Target, the Gnk2-homologous domain of Arabidopsis thaliana cysteine-rich receptor-like protein kinase 29: FDPDFNCVDRGNFTANSTFAGNLNRLVSSLSSLKSQAYGFYNLSSGDSSGERAYAIGLCRREVKRDDCVSCIQTAARNLTKQCPLTKQAVVWYTHCMFRYSNRTI

Starting nanobody, numbered sequentially along its chain: EVQLVESGGRLVRTGGSLRLSCAASGSTSGLVLMGWFRQAPGKEREVVALIIYDSDNTWHADFVKGRFTISRDNAKNTVYLQMNSLKPEDTAVYYCAAFKKYGVENYWGQGTQVTVSS

Co-folded model of the target and the binder:
């Protein structure tokens, strides 16, 4: 089990930026994920100012709902640690993926 | 660079059927997600169906479950959306989308209009 990280070379954000706050709120909101369509989550945080954070989370079809949510939460936390201050990043785990961006997904 | 071209959108009557096609070309190696999104006038774009990892790993939104089926021809890099039991609320521009495993850029087609009349 070895996650596959990509810190995309599309620039960095500053720790005090509005985007940084929006990304942190988006990742924190994952603790409250509700039952939704199986295996796919499309999320954003922020207003229309152009500093909005966007994310998707995807799970393999065979993964149970609670395991999918747990996988996405872990993926998001580890991605922000592995790719600090990176505007766009993605991680692939065996059973799920998490991707965020400063651009719409 | 990946190019996506949708086709098959047209006017159909309520209860009718349509099949949409999306052909991917260009640098298509590494595509791990393809799917269909739709956008009705004045609404946000919403995901309809996805193929994740391989052709057996599909996902369909609840509002289309049992009516729409996504499928893929990996040899042709083509994704299909079979749409049955169409309703007026299915009227939208349908977009094909694709993602690469290592990239965060979204590839979108120009869309194909589906109109369902009573």
């Amino acid at each position: 089990f070895d996650p596959d990280f990509n810190c995309v070379d599309r620039g960095n954000f500053t720790a005090n930026s509005t985007f940084a706050g929006n990304l942190n709120r988006l990742v924190s909101s994952l603790s409250s994920l509700k039952s939704q369509a199986y295996g796919f989550y499309n999320l954003s945080s922020g207003d229309s100012s152009g500093e909005r954070a966007y994310a998707i989370g995807l799970c393999r079809r065979e993964v149970k709902r609670d395991d999918c949510v747990s996988c996405i939460q872990t993926a998001a936390r580890n991605l922000t640690k592995q790719c600090p201050l990176t505007k766009q990043a993605v991680v692939w785990y065996t059973h799920c993926m998490f991707r965020y961006s400063n651009r719409t997904i | 660079e990946v190019q996506l071209v949708e086709s098959g959108g047209r006017l159909v009557r309520t209860g009718g059927s349509l099949r949409l096609s999306c052909a991917a070309s260009g640098s298509t190696s590494g595509l791990v997600l393809m799917g269909w999104f739709r956008q009705a006038p004045g609404k946000e774009r919403e995901v309809v169906a996805l193929i994740i990892y391989d052709s057996d790993n599909t996902w369909h939104a609840d509002f289309v479950k049992g009516r729409f089926t996504i499928s893929r021809d990996n040899a042709k890099n083509t994704v299909y959306l079979q749409m049955n039991s169409l309703k007026p609320e299915d009227t939208a521009v349908y977009y094909c989308a694709a993602f690469k495993k290592y990239g965060v850029e979204n590839y979108w087609g120009q869309g194909t209009q589906v109109t369902v009349s009573s």

All structures and outcomes here come from computation, not from an assay.

## Step 1

Q: Is predicted binding lower or higher with phenylalanine in place of the binder's Tyr53 and leucine in place of its Tyr102?

A: Lower. CDR2 loses a hydroxyl and CDR3 an aromatic ring, but neither design is placed reliably enough for contacts to explain the drop.

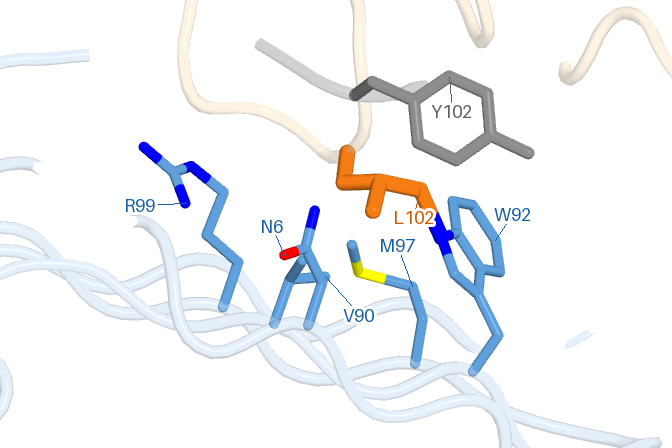
Leucine (orange) replaces Tyr102 (gray), with the old binder laid onto the new pose and target Val90, Trp92 and Met97 in blue. Only one of the repeated predictions is pictured each time, with dashes for its possible hydrogen bonds; some don't hold up in repeat predictions, and the text doesn't count them.

## Step 2

Q: What happens to predicted binding with phenylalanine in place of Tyr53 and glutamine in place of Asn106?

A: It decreases. Both substitutions, in CDR2 and CDR3, are conservative, and an uncertain pose leaves the cause open.

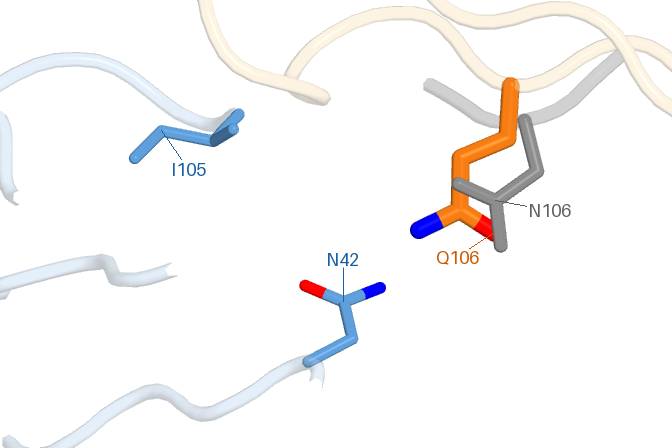
Glutamine replaces Asn106, with target Asn42 and Ile105, the old binder overlaid on the new pose.

## Step 3

Q: Would phenylalanine in place of Trp59, lysine for Phe99, tyrosine for Val104 and glutamine for Glu105 improve the current lead?

A: No, a setback is predicted. CDR2 gets a smaller ring and CDR3 grows more positive, with no dependable contacts to interpret.

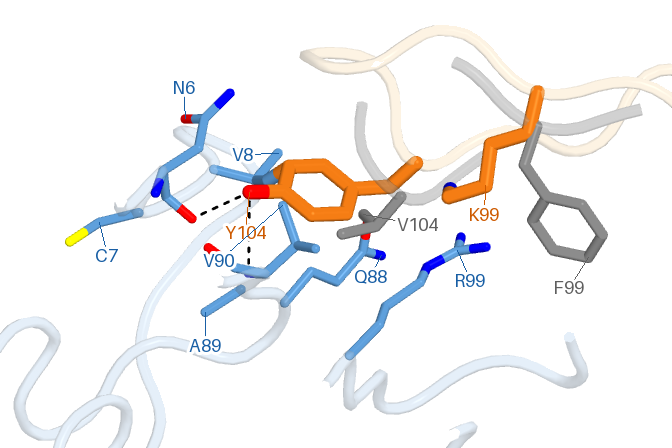
Tyrosine replaces Val104 and lysine replaces Phe99, with target Asn6, Val8, Val90 and Arg99.

## Step 4

Q: With arginine in place of Lys101 and glutamine in place of Asn106, does the binder retain, exceed or fall short of the current lead's predicted binding?

A: It falls short. CDR3 keeps its charge, and the unresolved pose offers no explanation.

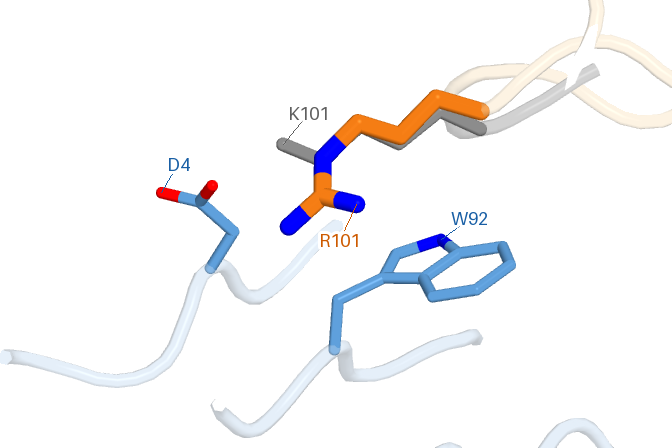
Arginine replaces Lys101, with target Asp4 and Trp92.

## Step 5

Q: Do phenylalanine in place of Tyr53, glycine for Asn57, proline for Lys101 and glutamine for Asn106 make a weaker binder?

A: Yes, it is predicted to be weaker. Glycine may loosen CDR2 and proline constrain CDR3, though no trustworthy pose confirms this.

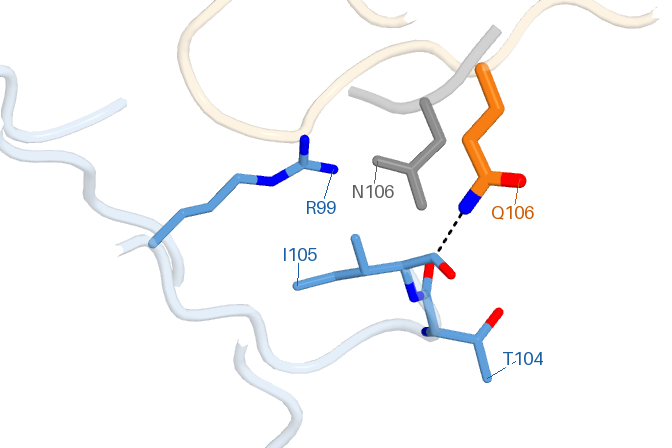
Glutamine replaces Asn106, with target Arg99, Thr104 and Ile105.

## Step 6

Q: Is modelled binding lower or higher with aspartate in place of Thr58, glutamine for Trp59, valine for Lys101 and tryptophan for Asn106?

A: Lower. CDR2 becomes more polar and CDR3 more hydrophobic, but contacts remain uncertain. The starting nanobody is still the current lead.

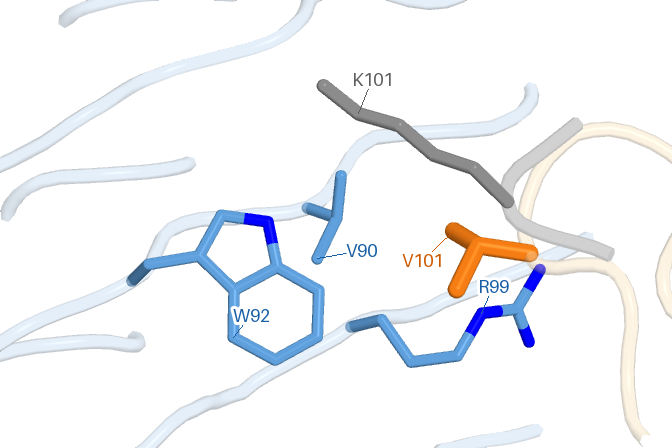
Valine replaces Lys101, with target Val90, Trp92 and Arg99, the old binder overlaid on the new pose.

## Step 7

Q: What happens to predicted binding with leucine in place of Phe99 and glutamate in place of Lys101?

A: It increases greatly, and both substitutions carry forward. A well-defined pose emerges, with both CDR3 residues resting against target Trp92. The smaller leucine may fit better, and glutamate may suit a site bearing several arginines, but their effects cannot be separated.

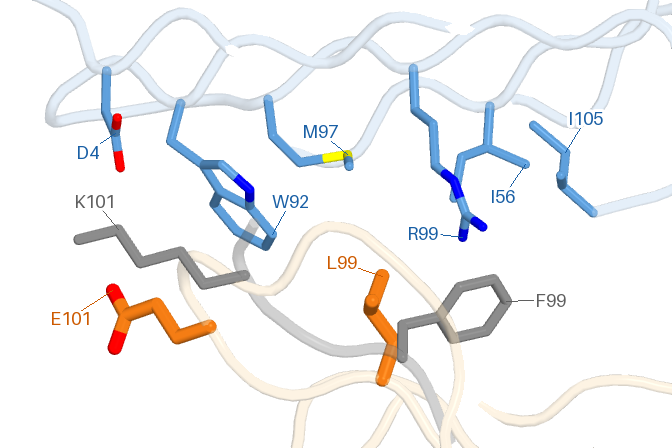
Leucine replaces Phe99 and glutamate replaces Lys101, with target Ile56, Trp92 and Met97.

## Step 8

Q: Would isoleucine in place of Thr28, serine for Asn57, arginine for Lys100 and tryptophan for Asn106 improve the current lead?

A: Yes, an improvement is predicted, and all four carry forward. In CDR3, position 106 trades a hydrogen bond to target Arg99 for packing against target Ile105, while position 100 still grazes target Trp92. CDR2's position 57 loses its hydrogen bond to the target Tyr38 backbone, and CDR1's position 28 makes no lasting contact either way.

Binder Leu33 and Val47 gain packing against target Leu58 and Ile105 respectively, and binder Val104 leaves target Val8 while its backbone hydrogen-bonds to target Arg99. Better hydrophobic coverage may explain the gain.

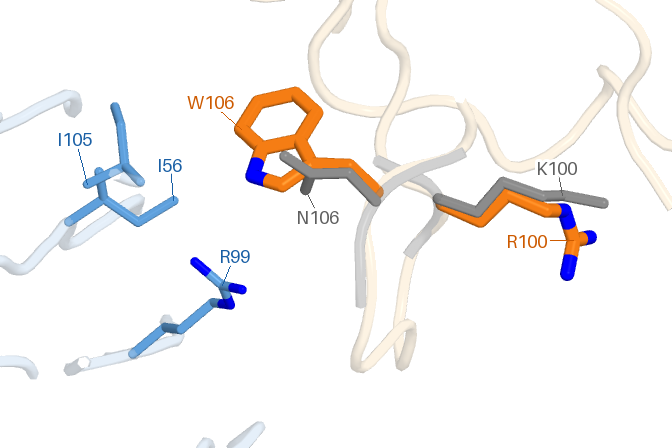
Tryptophan replaces Asn106 and arginine replaces Lys100, with target Ile56, Arg99 and Ile105.

## Step 9

Q: With phenylalanine in place of Val32 and valine in place of each of Ile52, Ser57 and Glu101, is the current lead's predicted binding retained, exceeded or missed?

A: Missed by far, and the pose becomes uncertain. In the current lead, Val32 and Ile52 meet target Leu58, Ser57 skims target Ala37 and Tyr38, and Glu101 forms a salt bridge with target Arg60. Disturbed packing and the lost charge are plausible causes.

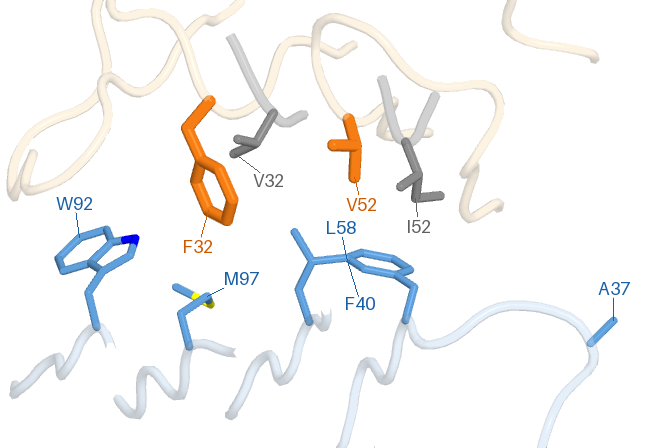
Phenylalanine replaces Val32 and valine replaces Ile52, with target Phe40 and Leu58.

## Step 10

Q: Do glutamate in place of Leu33, glycine for Ile52, tyrosine for Trp59 and arginine for Tyr102 weaken predicted binding?

A: Yes, greatly, and no reliable pose remains. Leu33, Ile52 and Trp59 normally surround target Phe40, while Tyr102 lies against target Trp92. Adding a charge and removing a side chain at the nonpolar Phe40 patch is probably costly.

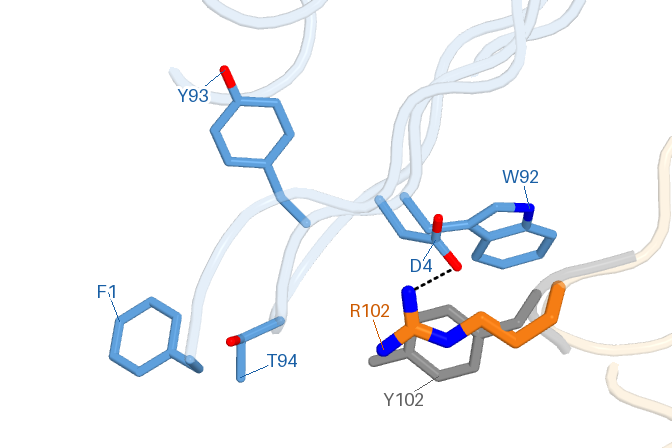
Arginine replaces Tyr102, with target Phe1, Asp4 and Trp92.

## Step 11

Q: Is computed binding lower or higher with glycine in place of Ile52 and serine in place of Gly103?

A: Much lower. Position 52 loses target Leu58 and only brushes Phe40, while position 103 loses its backbone hydrogen bond to target Trp92, perhaps because that loop shape needs glycine. Binder Ser57 gains contacts with target Tyr38 and Phe40, apparently too little to compensate.

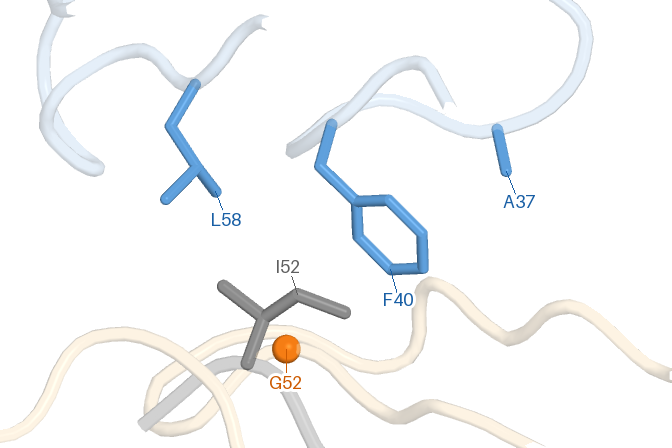
Glycine replaces Ile52, with target Ala37, Phe40 and Leu58.

## Step 12

Q: What happens to predicted binding with asparagine in place of Ser55 and threonine in place of Tyr102?

A: It decreases sharply, leaving the pose unclear. Threonine probably cannot match tyrosine's reach across target Phe1, Asp4 and Trp92. Ser55 only skims target Tyr38 and Arg61, but its replacement may matter too.

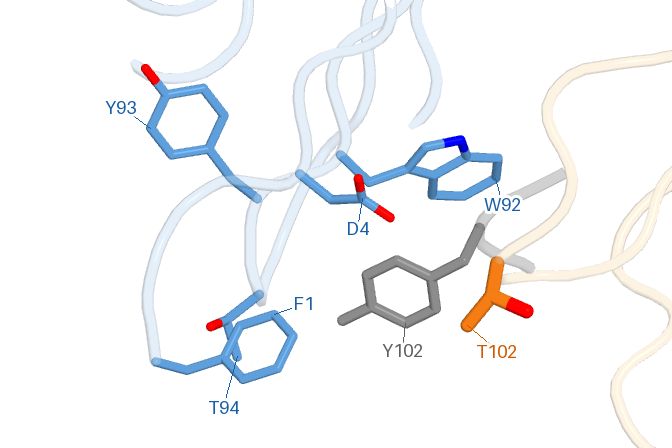
Threonine replaces Tyr102, with target Phe1, Asp4 and Trp92, the variant overlaid on the earlier pose.

## Step 13

Q: Would proline in place of Leu33 and isoleucine in place of Glu101 improve the current lead?

A: No, a large setback is predicted, with no settled pose. Proline may distort CDR1 where it covers target Phe40 and Leu58, and isoleucine cannot form the salt bridge to target Arg60.

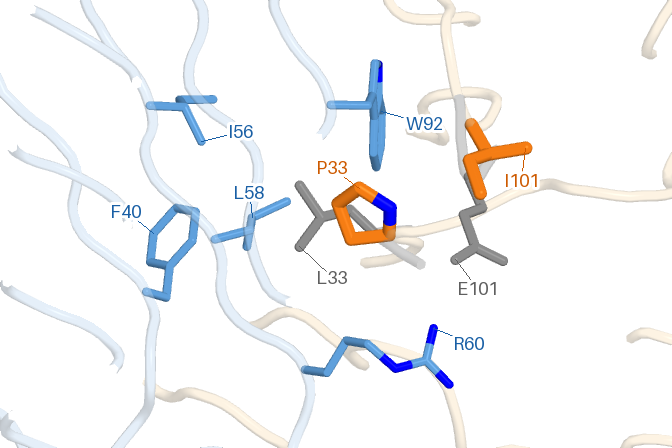
Proline replaces Leu33 and isoleucine replaces Glu101, with target Phe40, Leu58 and Arg60.

## Step 14

Q: With glutamine in place of Leu99 and methionine in place of Arg100, does the binder retain, exceed or fall short of the current lead's modelled binding?

A: It falls far short and cannot be placed reliably. Both original residues touch target Trp92 only lightly, as Leu99 does target Ile56 and Met97, so contacts explain little. They may instead support CDR3's shape.

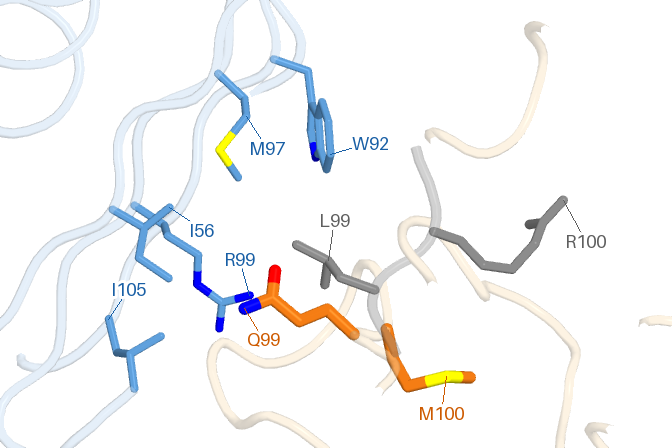
Glutamine replaces Leu99 and methionine replaces Arg100, with target Ile56, Trp92 and Met97.

## Step 15

Q: Do tryptophan in place of Glu101 and serine in place of Trp106 weaken predicted binding?

A: Yes, greatly. Trp101 packs broadly but gives up the salt bridge to target Arg60, while Ser106 still meets target Ile105 and hydrogen-bonds to target Arg99. The binder shifts, taking Val32 and Leu33 off target Leu58, so the new contacts seem not to repay those lost.

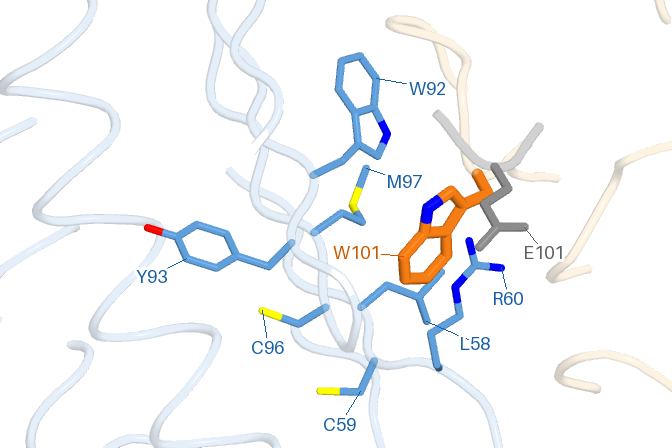
Tryptophan replaces Glu101, with target Leu58, Arg60, Trp92 and Met97.

## Step 16

Q: Is predicted binding lower or higher with asparagine in place of Thr58 and lysine in place of Tyr102?

A: Neither; it is essentially the same, and the current lead stays. Position 58 still grazes target Ala37. Lys102 loses target Phe1 and Asp4 but keeps Trp92, probably through its long aliphatic stem. A new salt bridge from binder Asp56 to target Arg61 may offset the losses, which include binder Ile52's contact with target Leu58.

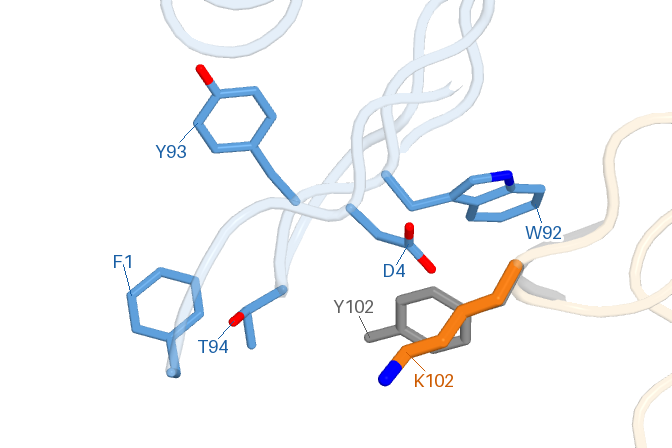
Lysine replaces Tyr102, with target Phe1, Asp4 and Trp92.

## Step 17

Q: What happens to computed binding with phenylalanine in place of both Leu33 and Leu99, glycine for Asp56 and asparagine for Trp106?

A: It decreases sharply. In a shifted pose, Phe33 keeps target Leu58 but loses Phe40, Phe99 moves to target Ile105, and Asn106 trades that residue for a hydrogen bond to target Arg99. Position 56 has no steady contact either way. The new rings may crowd the original fit.

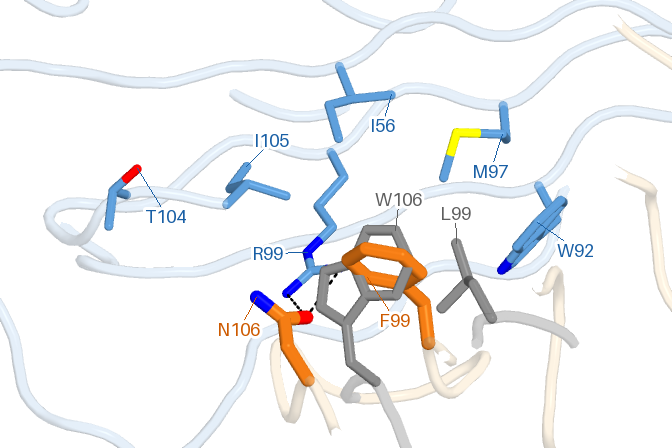
Asparagine replaces Trp106 and phenylalanine replaces Leu99, with target Trp92, Arg99 and Ile105.

## Step 18

Q: Would isoleucine in place of Leu33 and valine in place of Leu50 improve the current lead?

A: No, a setback is predicted. Both positions still meet target Phe40, yet binder Val47, Ile52 and Glu101 each lose some packing while Trp106 and Trp108 gain some. Branching nearer the backbone may subtly alter the fit.

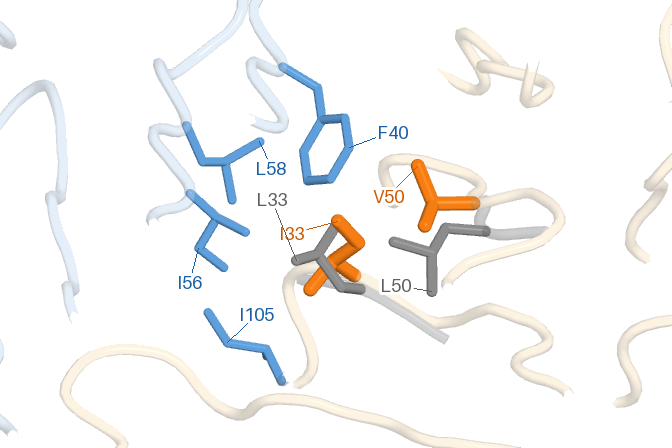
Isoleucine replaces Leu33 and valine replaces Leu50, with target Phe40 and Leu58.

## Step 19

Q: With aspartate in place of Ser55 and isoleucine in place of Leu99, does the binder retain, exceed or fall short of the current lead's predicted binding?

A: It falls far short, without a dependable pose. The original residues' light contacts do not explain this. Aspartate might repel nearby acidic groups, or isoleucine might reshape CDR3.

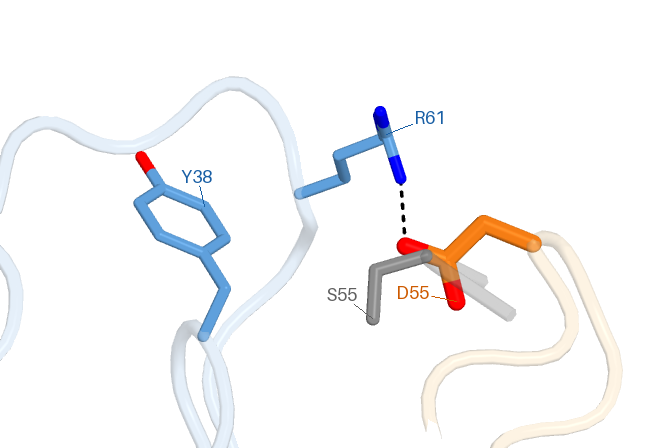
Aspartate replaces Ser55, with target Tyr38 and Arg61.

## What the predictions favor

The best design, from step 8, is predicted to bind far better than the start: EVQLVESGGRLVRTGGSLRLSCAASGSISGLVLMGWFRQAPGKEREVVALIIYDSDSTWHADFVKGRFTISRDNAKNTVYLQMNSLKPEDTAVYYCAALREYGVEWYWGQGTQVTVSS

It carries Leu99 and Glu101 from step 7, plus Ile28, Ser57, Arg100 and Trp106.

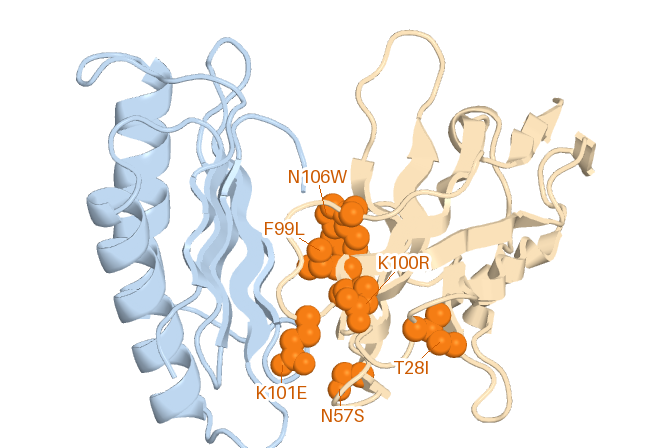
The final complex shows the target in pale blue, the binder in pale orange and the changed side chains as orange spheres.

The predictions favor hydrophobic cover for target Phe40 and Leu58, shared among the binder's aliphatic Val32, Leu33, Leu50 and Ile52 and aromatic Trp59. Target Ile105 takes similar cover from binder Phe37, Val47 and Trp106.

In CDR3, they favor leucine at 99, glutamates at 101 and 105 to pair with target Arg60 and with Arg10 and Arg99 respectively, and a long side chain at 102, tyrosine or lysine, against target Trp92. Binder Gly103 and Val104 supply backbone hydrogen bonds to target Trp92 and Arg99.

No substitution is tested alone, so the cautions are inferences: avoid charge, proline or altered shape at binder position 33, shrinking 50 or 52, and replacing Ser55, Leu99, Glu101 or Gly103.